# Designing a minibinder against UPF0102 protein BWY60_00855

A lysine projects from a helix of our target, the Terrabacteria group protein BWY60_00855, offering a binder both a positive charge and a long hydrocarbon stem. Beside this helix runs an exposed β-strand edge. All structures and binding outcomes here are computed, and none has been measured.

Target sequence: MKTSAKLLGTIGEQKSCDYLTEDGYEILEKNYRCKFGEIDIIAKKGGLIIFIEVKTRSKNNFCEPEESVNDFKIRHIRNCANYYIQQKELGDYEFNFDVISIIVKDKTMSLKHFRNCNI

Starting binder, 84 residues: EFFTLEEMTEYFKEQGQLFVVMIILDPEDPDKSYIELVIFDQDPNGDIPFPADKRIAYDPKTKTFSKEQVKEALEEYRKEKAAQ

Co-folded model of the target and the binder:
């Protein structure tokens, strides 16, 4: 019985949304795509909107958890977020970029929410 | 009446059922950390059509899970799935 990387990624994203909802966030978008790229989750809590990157890592298939954040991907996330803000006319909100890190080891998945990351 | 993770893995293998243990860690509030059992089936496209999530008791000193809660979660999942 095998669990594919796609299946684990799907579980990770779903559980990220469940975690955020339990922490009082409203999920606005899942897998938002625009001409500049994509954002895994967009969520709101009061006057704050967060743009979330979900990073799922398998212990056996990965060297570094804290990574490989490259300038090209950061620019795409930032541009995509700015496009979303303009299209939805959300200029009155505060904005943060967050990371949810999921580490897969055997039959366990560990989720950590890193708030207000400098992207 | 507890499983280790290895015993729980053998139990679900004998039951022919997929599962993962989800550990939620809040770095800013460790007291809000918790553990969930996620039971699911794999569809041909790799999607998860209907997972069942159940918070389960975990003893961090012995690293064990309540057998009663694990068995109840699987029974509930199968009951819900059979009703579809």

The binder's first strand pairs with that edge, while its second and third strands face the helix. Each variant makes swaps in the binder and is compared with the running best, initially the starting design.

## The first strand and its neighboring loop

We begin with Phe19Glu/Leu25Tyr/Asp26Ser. Phe19 rests against the target's Lys107, Leu25 lies on its Lys112 and pairs backbones with its Leu111, and Asp26 forms a salt bridge with its Arg115. Predicted affinity drops sharply. No reliable complex emerges, so we cannot apportion the loss.

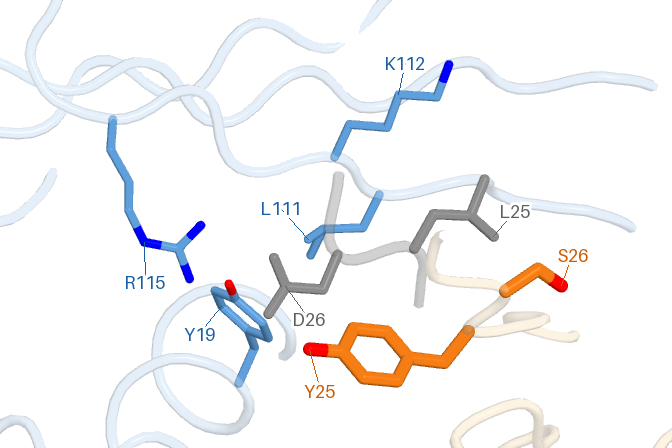
Leu25Tyr and Asp26Ser, overlaid on the earlier pose near the target's Leu111, Lys112 and Arg115, with old side chains gray, new ones orange and target residues blue. Here and below, any dashes link polar atoms that lie close in one sampled model; the text goes by what most predictions agree on, which may be fewer bonds.

Consider Val20Asn/Asp26Asn/Ile48Val. Val20 touches the target's Met109, Asp26 pairs with its Arg115, and Ile48 covers its Leu7, Thr10 and Ile11. The combination badly hurts predicted binding. The pose is uncertain, but giving up a charge and hydrophobic surface together could explain this.

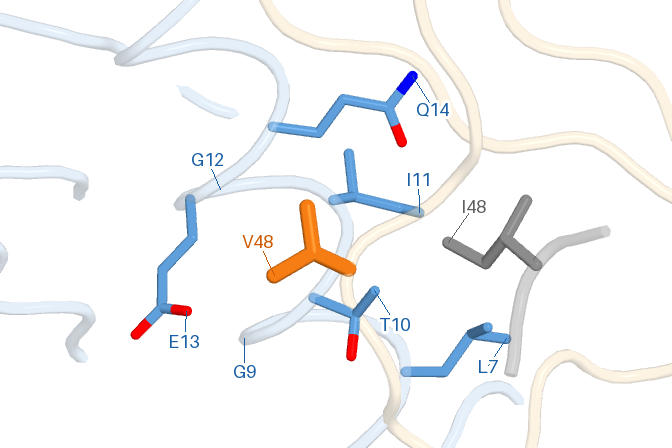
Ile48Val, overlaid on the earlier pose near the target's Leu7, Thr10 and Ile11.

Asp26Glu/Glu28Arg changes two acids that both pair with the target's Arg115. It leaves predicted binding about the same, and the start remains the running best. Glu26 keeps the salt bridge and gains a hydrogen bond to the target's Tyr19, perhaps offsetting the repulsion between the binder's Arg28 and the target's Arg115.

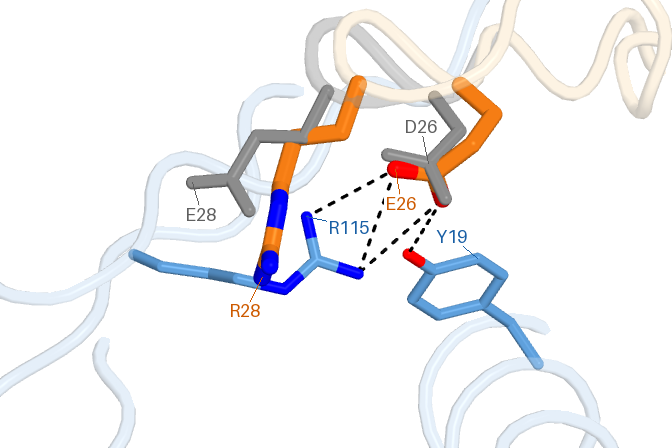
Asp26Glu and Glu28Arg beside the target's Tyr19 and Arg115.

Val20Pro/Glu28Asp/Gln42Asp replaces residues touching the target's Met109, Arg115 and Leu7, respectively. The computed verdict is much worse, with no dependable pose. Proline is a plausible culprit because it lacks a backbone NH and fits β-strands poorly, though it is not tested alone.

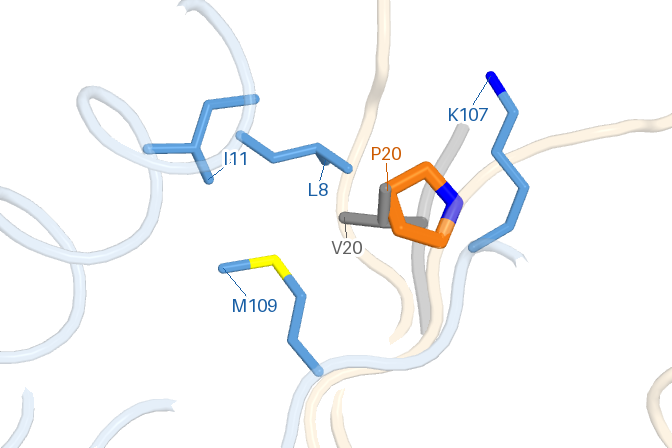
Val20Pro near the target's Ile11, Lys107 and Met109.

In Phe19Leu/Ile24Phe/Gln42Met, the outgoing Phe19 touches the target's Lys107, Ile24 its Tyr19 and Leu111, and Gln42 its Leu7. Predicted affinity falls steeply. The complex is too uncertain to show why, although hydrophobic replacements evidently do not guarantee a fit.

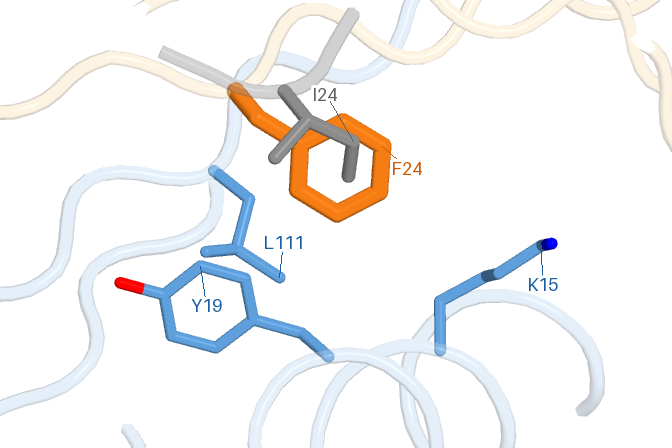
Ile24Phe near the target's Lys15, Tyr19 and Leu111.

## Where the binder's sheet meets the helix

Now take Leu18Asp/Glu36Asp. Leu18 touches the target's Met1, while Glu36 forms a salt bridge with Lys15, the target lysine we opened on, but also sits near the target's acidic Glu22. The pair helps predicted binding and becomes the running best. The binder's Asp18 finds no lasting partner. Asp36 lies against the lysine and keeps the salt bridge without crowding the glutamate, so a shorter acid may retain the attraction while shedding the repulsion.

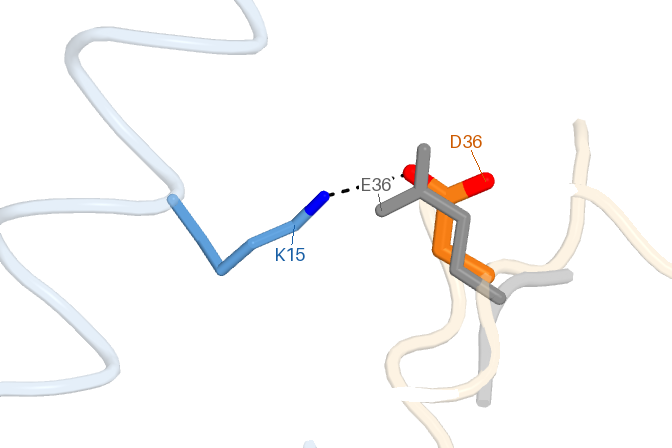
Glu36Asp beside the target's Lys15.

Met22Glu/Glu28Asp/Tyr34Val replaces a methionine lying on the target's Lys15 and Met109, an acid paired with its Arg115, and a tyrosine grazing its Tyr19 and Glu22. It makes predicted binding far weaker. No trustworthy pose results, but burying a charge at binder position 22 would probably be costly.

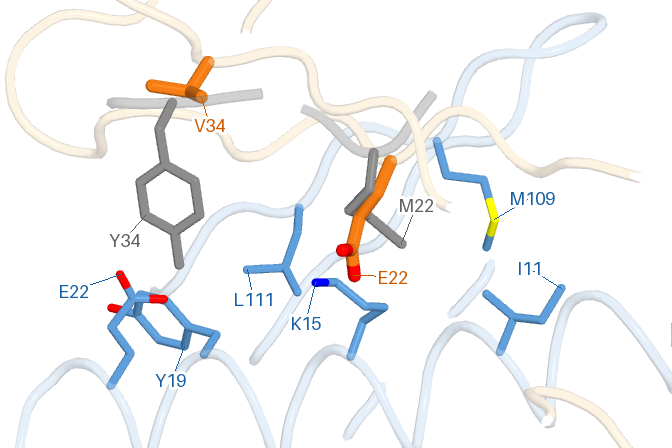
Met22Glu and Tyr34Val, overlaid on the earlier pose near the target's Lys15, Tyr19, Glu22 and Met109.

Next comes Ile23Leu/Leu25Trp/Arg55Ala. Ile23 and Leu25 pair backbones with the target's edge strand, Leu25 also touches its Lys112, and Arg55 forms a salt bridge with its Glu22. The computed verdict is worse. The strand contacts survive, but Ala55 reaches nothing, and the binder's Phe50 leaves the target's Gln14. The missing salt bridge is a likely contributor.

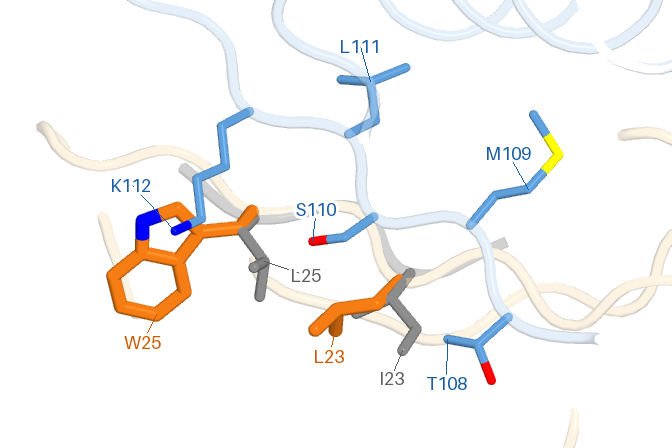
Ile23Leu and Leu25Trp along the target's strand from Thr108 to Lys112.

In Met22Phe/Ile23Lys/Pro51Met, Met22 starts on the target's Lys15 and Met109, Ile23 bonds through its backbone to the target's Met109 and Leu111, and Pro51 has no regular partner. Predicted affinity rises, and all three swaps are carried forward.

Phe22 now spans the target's Ile11, Lys15, Met109 and Leu111, apparently filling the space between helix and strand more fully. Lys23 keeps the backbone bonds and lays its side chain over the target's Thr108 and Ser110, while Met51 meets the target's Gln14. Elsewhere, the binder's Asp47 gains a salt bridge to the target's Lys6 and its Glu28 loses the one to Arg115. Any of the three swaps could contribute to the gain.

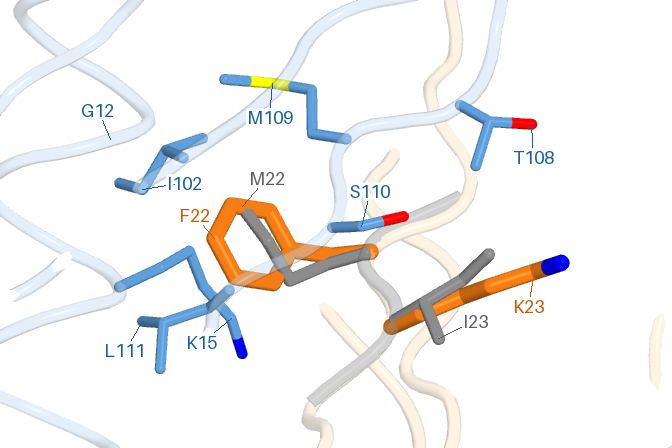
Met22Phe and Ile23Lys among the target's Lys15, Thr108, Met109, Ser110 and Leu111.

## The hydrophobic center and its rim

Let's examine Phe22Leu/Leu25Ala/Phe40Arg. Phe22 sits between the target's helix and strand, Leu25 lies on its Lys112, and Phe40 covers its Leu7 and Ile11. These swaps greatly hurt predicted binding. Leu22 no longer reaches the target's Ile11 or Leu111, Ala25 makes only backbone bonds, and Arg40 also lets go of Ile11. The loss of hydrophobic packing probably outweighs the new peripheral contacts.

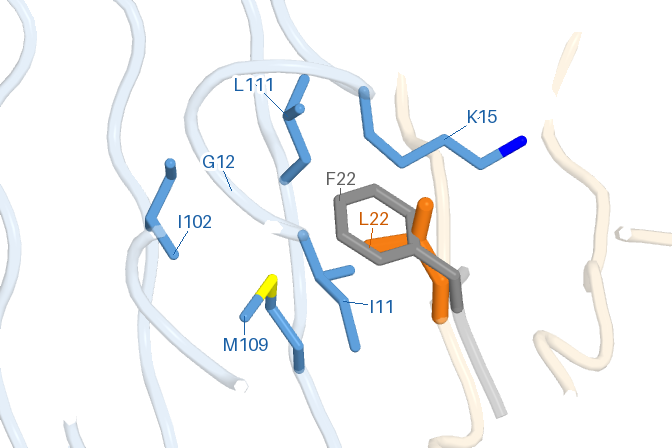
Phe22Leu among the target's Ile11, Lys15, Met109 and Leu111.

Ile35Val/Ile48Leu alters one residue with no regular target contact and another that covers the target's Leu7, Thr10 and Ile11. It makes no clear difference to predicted binding and is not kept. Val35 stays out of contact and Leu48 loses its hold on the helix, so the contacts do not explain the tolerance.

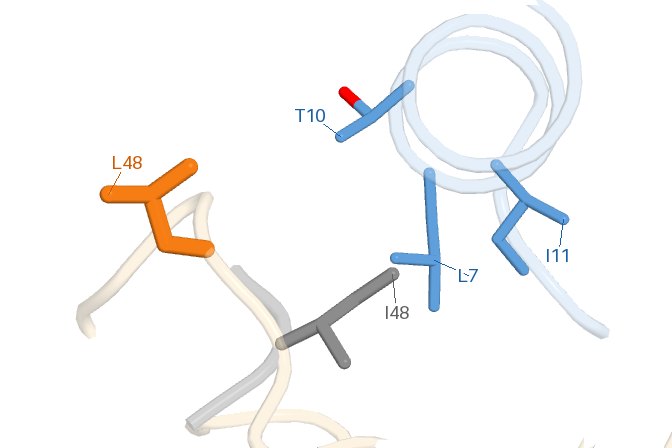
Ile48Leu near the target's Leu7, Thr10 and Ile11.

Leu5Arg/Asp26Glu changes a helix residue that only brushes the target's Lys107 and Thr108, along with the acid paired with its Arg115. The computed verdict is steady, and the running best stands. Arg5 hydrogen-bonds to the target's Thr108 and Lys107 backbone, while Glu26 again engages its Tyr19 and Arg115. Such bonds may gain little because they replace bonds to water.

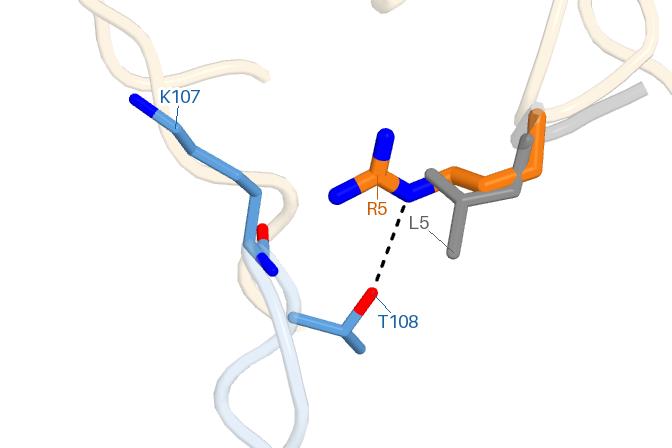
Leu5Arg beside the target's Lys107 and Thr108.

In Leu25Phe/Asp26Asn/Asp36Pro, the original residues touch the target's Lys112, Arg115 and Lys15, the latter two through salt bridges. Predicted affinity goes far down. Phe25 adds contact with the target's Phe62 and Ser110, but both salt bridges vanish, as does the hydrogen bond from the binder's Tyr34 to the target's Glu22. Proline may also distort the binder's second strand.

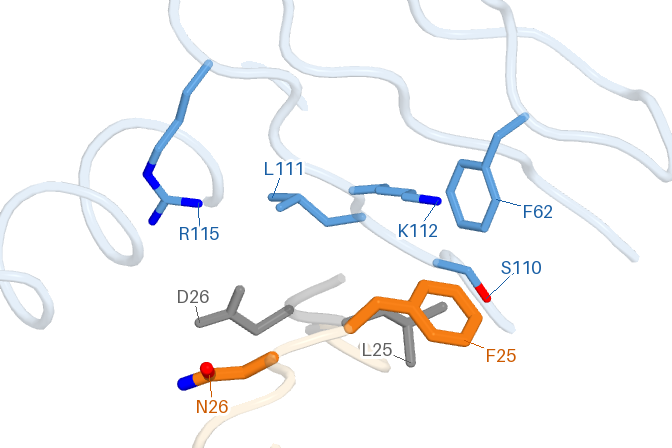
Leu25Phe and Asp26Asn near the target's Phe62, Ser110, Lys112 and Arg115.

Turn to Phe22Met/Phe40Ile. Both rings touch the target's Ile11, with Phe22 also on its Lys15, Met109 and Leu111, and Phe40 on its Leu7. The pair hurts predicted binding. Met22 retains only the target's Lys15 and Met109, Ile40 scarcely reaches its Ile11, and the binder's Ile48 comes off the helix. Smaller side chains seem to leave this surface underfilled.

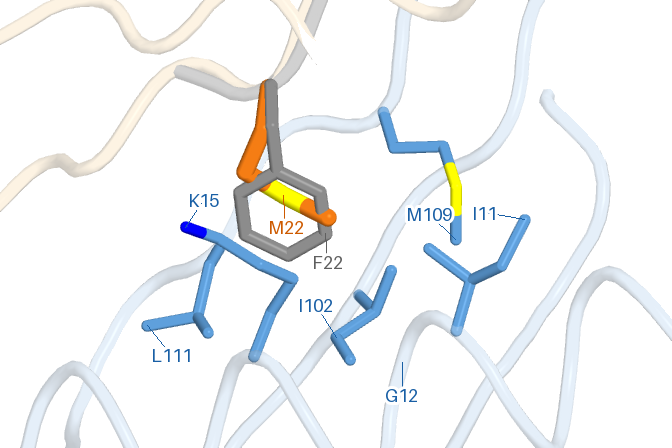
Phe22Met among the target's Ile11, Lys15, Met109 and Leu111.

Phe22Gly/Leu25Ala/Tyr34Phe removes the central ring, trims the leucine on the target's Lys112, and deletes the hydroxyl bonded to its Glu22. It makes predicted binding much weaker. Gly22 hardly meets the target's Met109, Ala25 offers only its backbone, and Phe34 cannot make the hydrogen bond. A cavity at the center is a likely part of the cost.

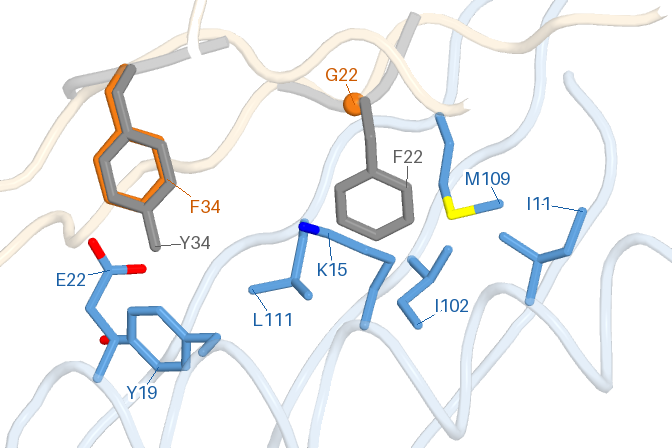
Phe22Gly and Tyr34Phe near the target's Lys15, Glu22, Met109 and Leu111.

## Around the target's Lys15 and along the strand edge

In Pro49Leu/Asp53Ser/Ala57Lys, only Asp53 starts with regular target contacts: it forms a salt bridge with the target's Lys15 but lies near the target's Asp18. The computed verdict is improved, making this the running best. Ser53 hydrogen-bonds to the lysine without bringing a negative charge near the aspartate, which may be the better bargain. Leu49 and Lys57 remain out of contact, though they could act through the binder's fold or overall charge.

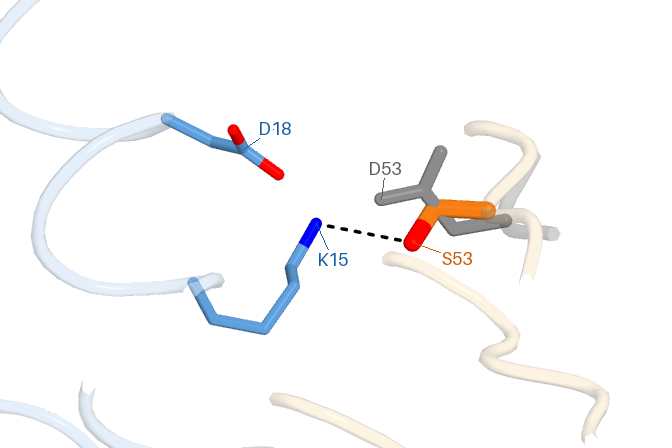
Asp53Ser beside the target's Lys15 and Asp18.

Val21Leu/Ile24Phe/Asp47Glu changes a residue pairing backbones with the target's Lys107 and Met109, one lying on its Tyr19 and Leu111, and one forming a salt bridge with its Lys6. Predicted affinity stays about level, so the variant is set aside. All these contacts persist, and Leu21 adds the target's Thr108, perhaps balancing the binder's Leu25 slipping off the strand. Ile24Phe is tolerated here, so it may not have caused the earlier loss with Phe19Leu and Gln42Met.

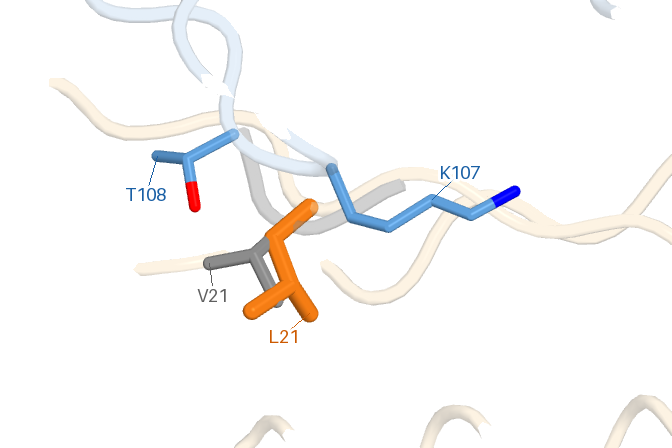
Val21Leu beside the target's Lys107 and Thr108.

Now consider Phe19His/Val38Ala/Pro51's replacement Met51Glu. Phe19, Val38 and Met51 rest on the target's Lys107, Lys15 and Gln14, respectively. The combination severely hurts predicted binding. His19 keeps its partner, but Ala38 and Glu51 lose theirs, and the binder's Tyr34 no longer bonds to the target's Glu22. This suggests that packing against the stems of polar side chains matters.

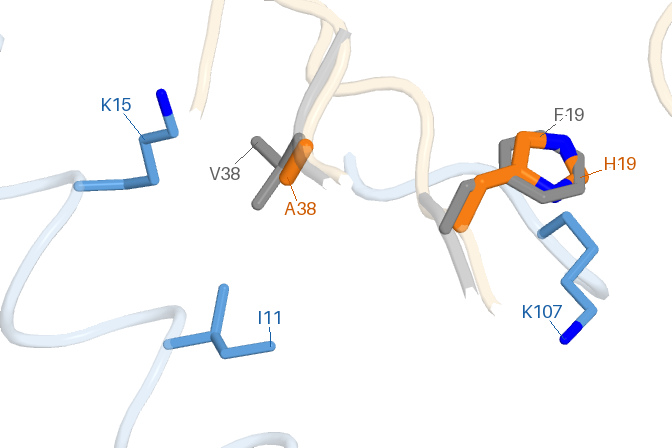
Phe19His and Val38Ala near the target's Ile11, Lys15 and Lys107.

In Phe22Trp/Leu25Lys/Gly46Arg, Phe22 starts on the target's Lys15, Met109 and Leu111, Leu25 on its Leu111 and Lys112, and Gly46 just within reach of its Ser4 and Leu7. The swaps make predicted binding weaker. Trp22 extends to the target's Gly12 and Ile102, and Arg46 rests on its Ser4, but Lys25 loses contact, including the backbone bond. Repulsion from the target's Lys112 or crowding by the larger ring could be responsible.

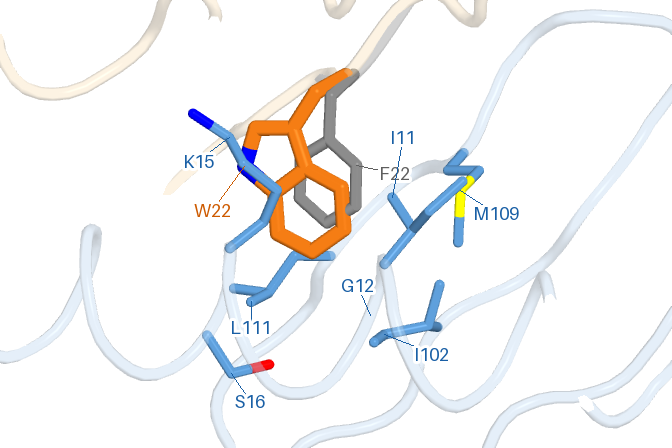
Phe22Trp among the target's Gly12, Lys15, Ile102, Met109 and Leu111.

## The interface as a whole

The overall best combines Leu18Asp/Glu36Asp, Met22Phe/Ile23Lys/Pro51Met and Pro49Leu/Asp53Ser/Ala57Lys. It is predicted to bind far better than the start, with a confidently modelled interface.

Final binder: EFFTLEEMTEYFKEQGQDFVVFKILDPEDPDKSYIDLVIFDQDPNGDILFMASKRIKYDPKTKTFSKEQVKEALEEYRKEKAAQ

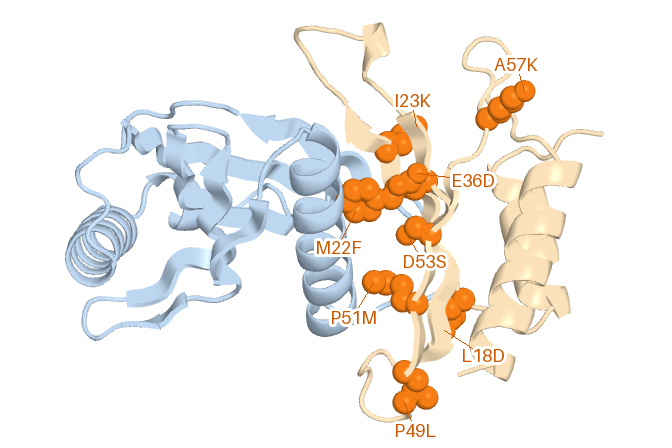
The final complex, with the target pale blue, the binder pale orange and side chains that differ from the start shown as orange spheres.

Because the swaps came in groups, the preferences at single positions are inferences. The predictions favor an intact first strand, with binder positions 21, 23 and 25 pairing backbones with the target's Lys107, Met109 and Leu111. Hydrophobic side chains at 20, 22 and 24 occupy the space between that strand and the helix. Phenylalanine fares best at 22 and leucine at 25, while Phe19 rests on the target's Lys107. The binder's Phe40 covers the target's Leu7 and Ile11, assisted by the more replaceable Ile48.

Around the target's Lys15, the predictions favor a short acid at binder position 36, valine at 38 and a neutral hydrogen-bonding residue at 53, with Met51 on the target's neighboring Gln14. Tyr34 and Arg55 suit the target's Glu22, and an acid at 47 suits its Lys6. An acid at 26 also looks worth keeping, although its salt bridge to the target's Arg115 is not evident in the final model.

The predictions argue against proline in the first two strands, a small or charged residue at 22, thinner packing on the helix, and acids that reach the target's Lys15 only by crowding its Asp18 or Glu22.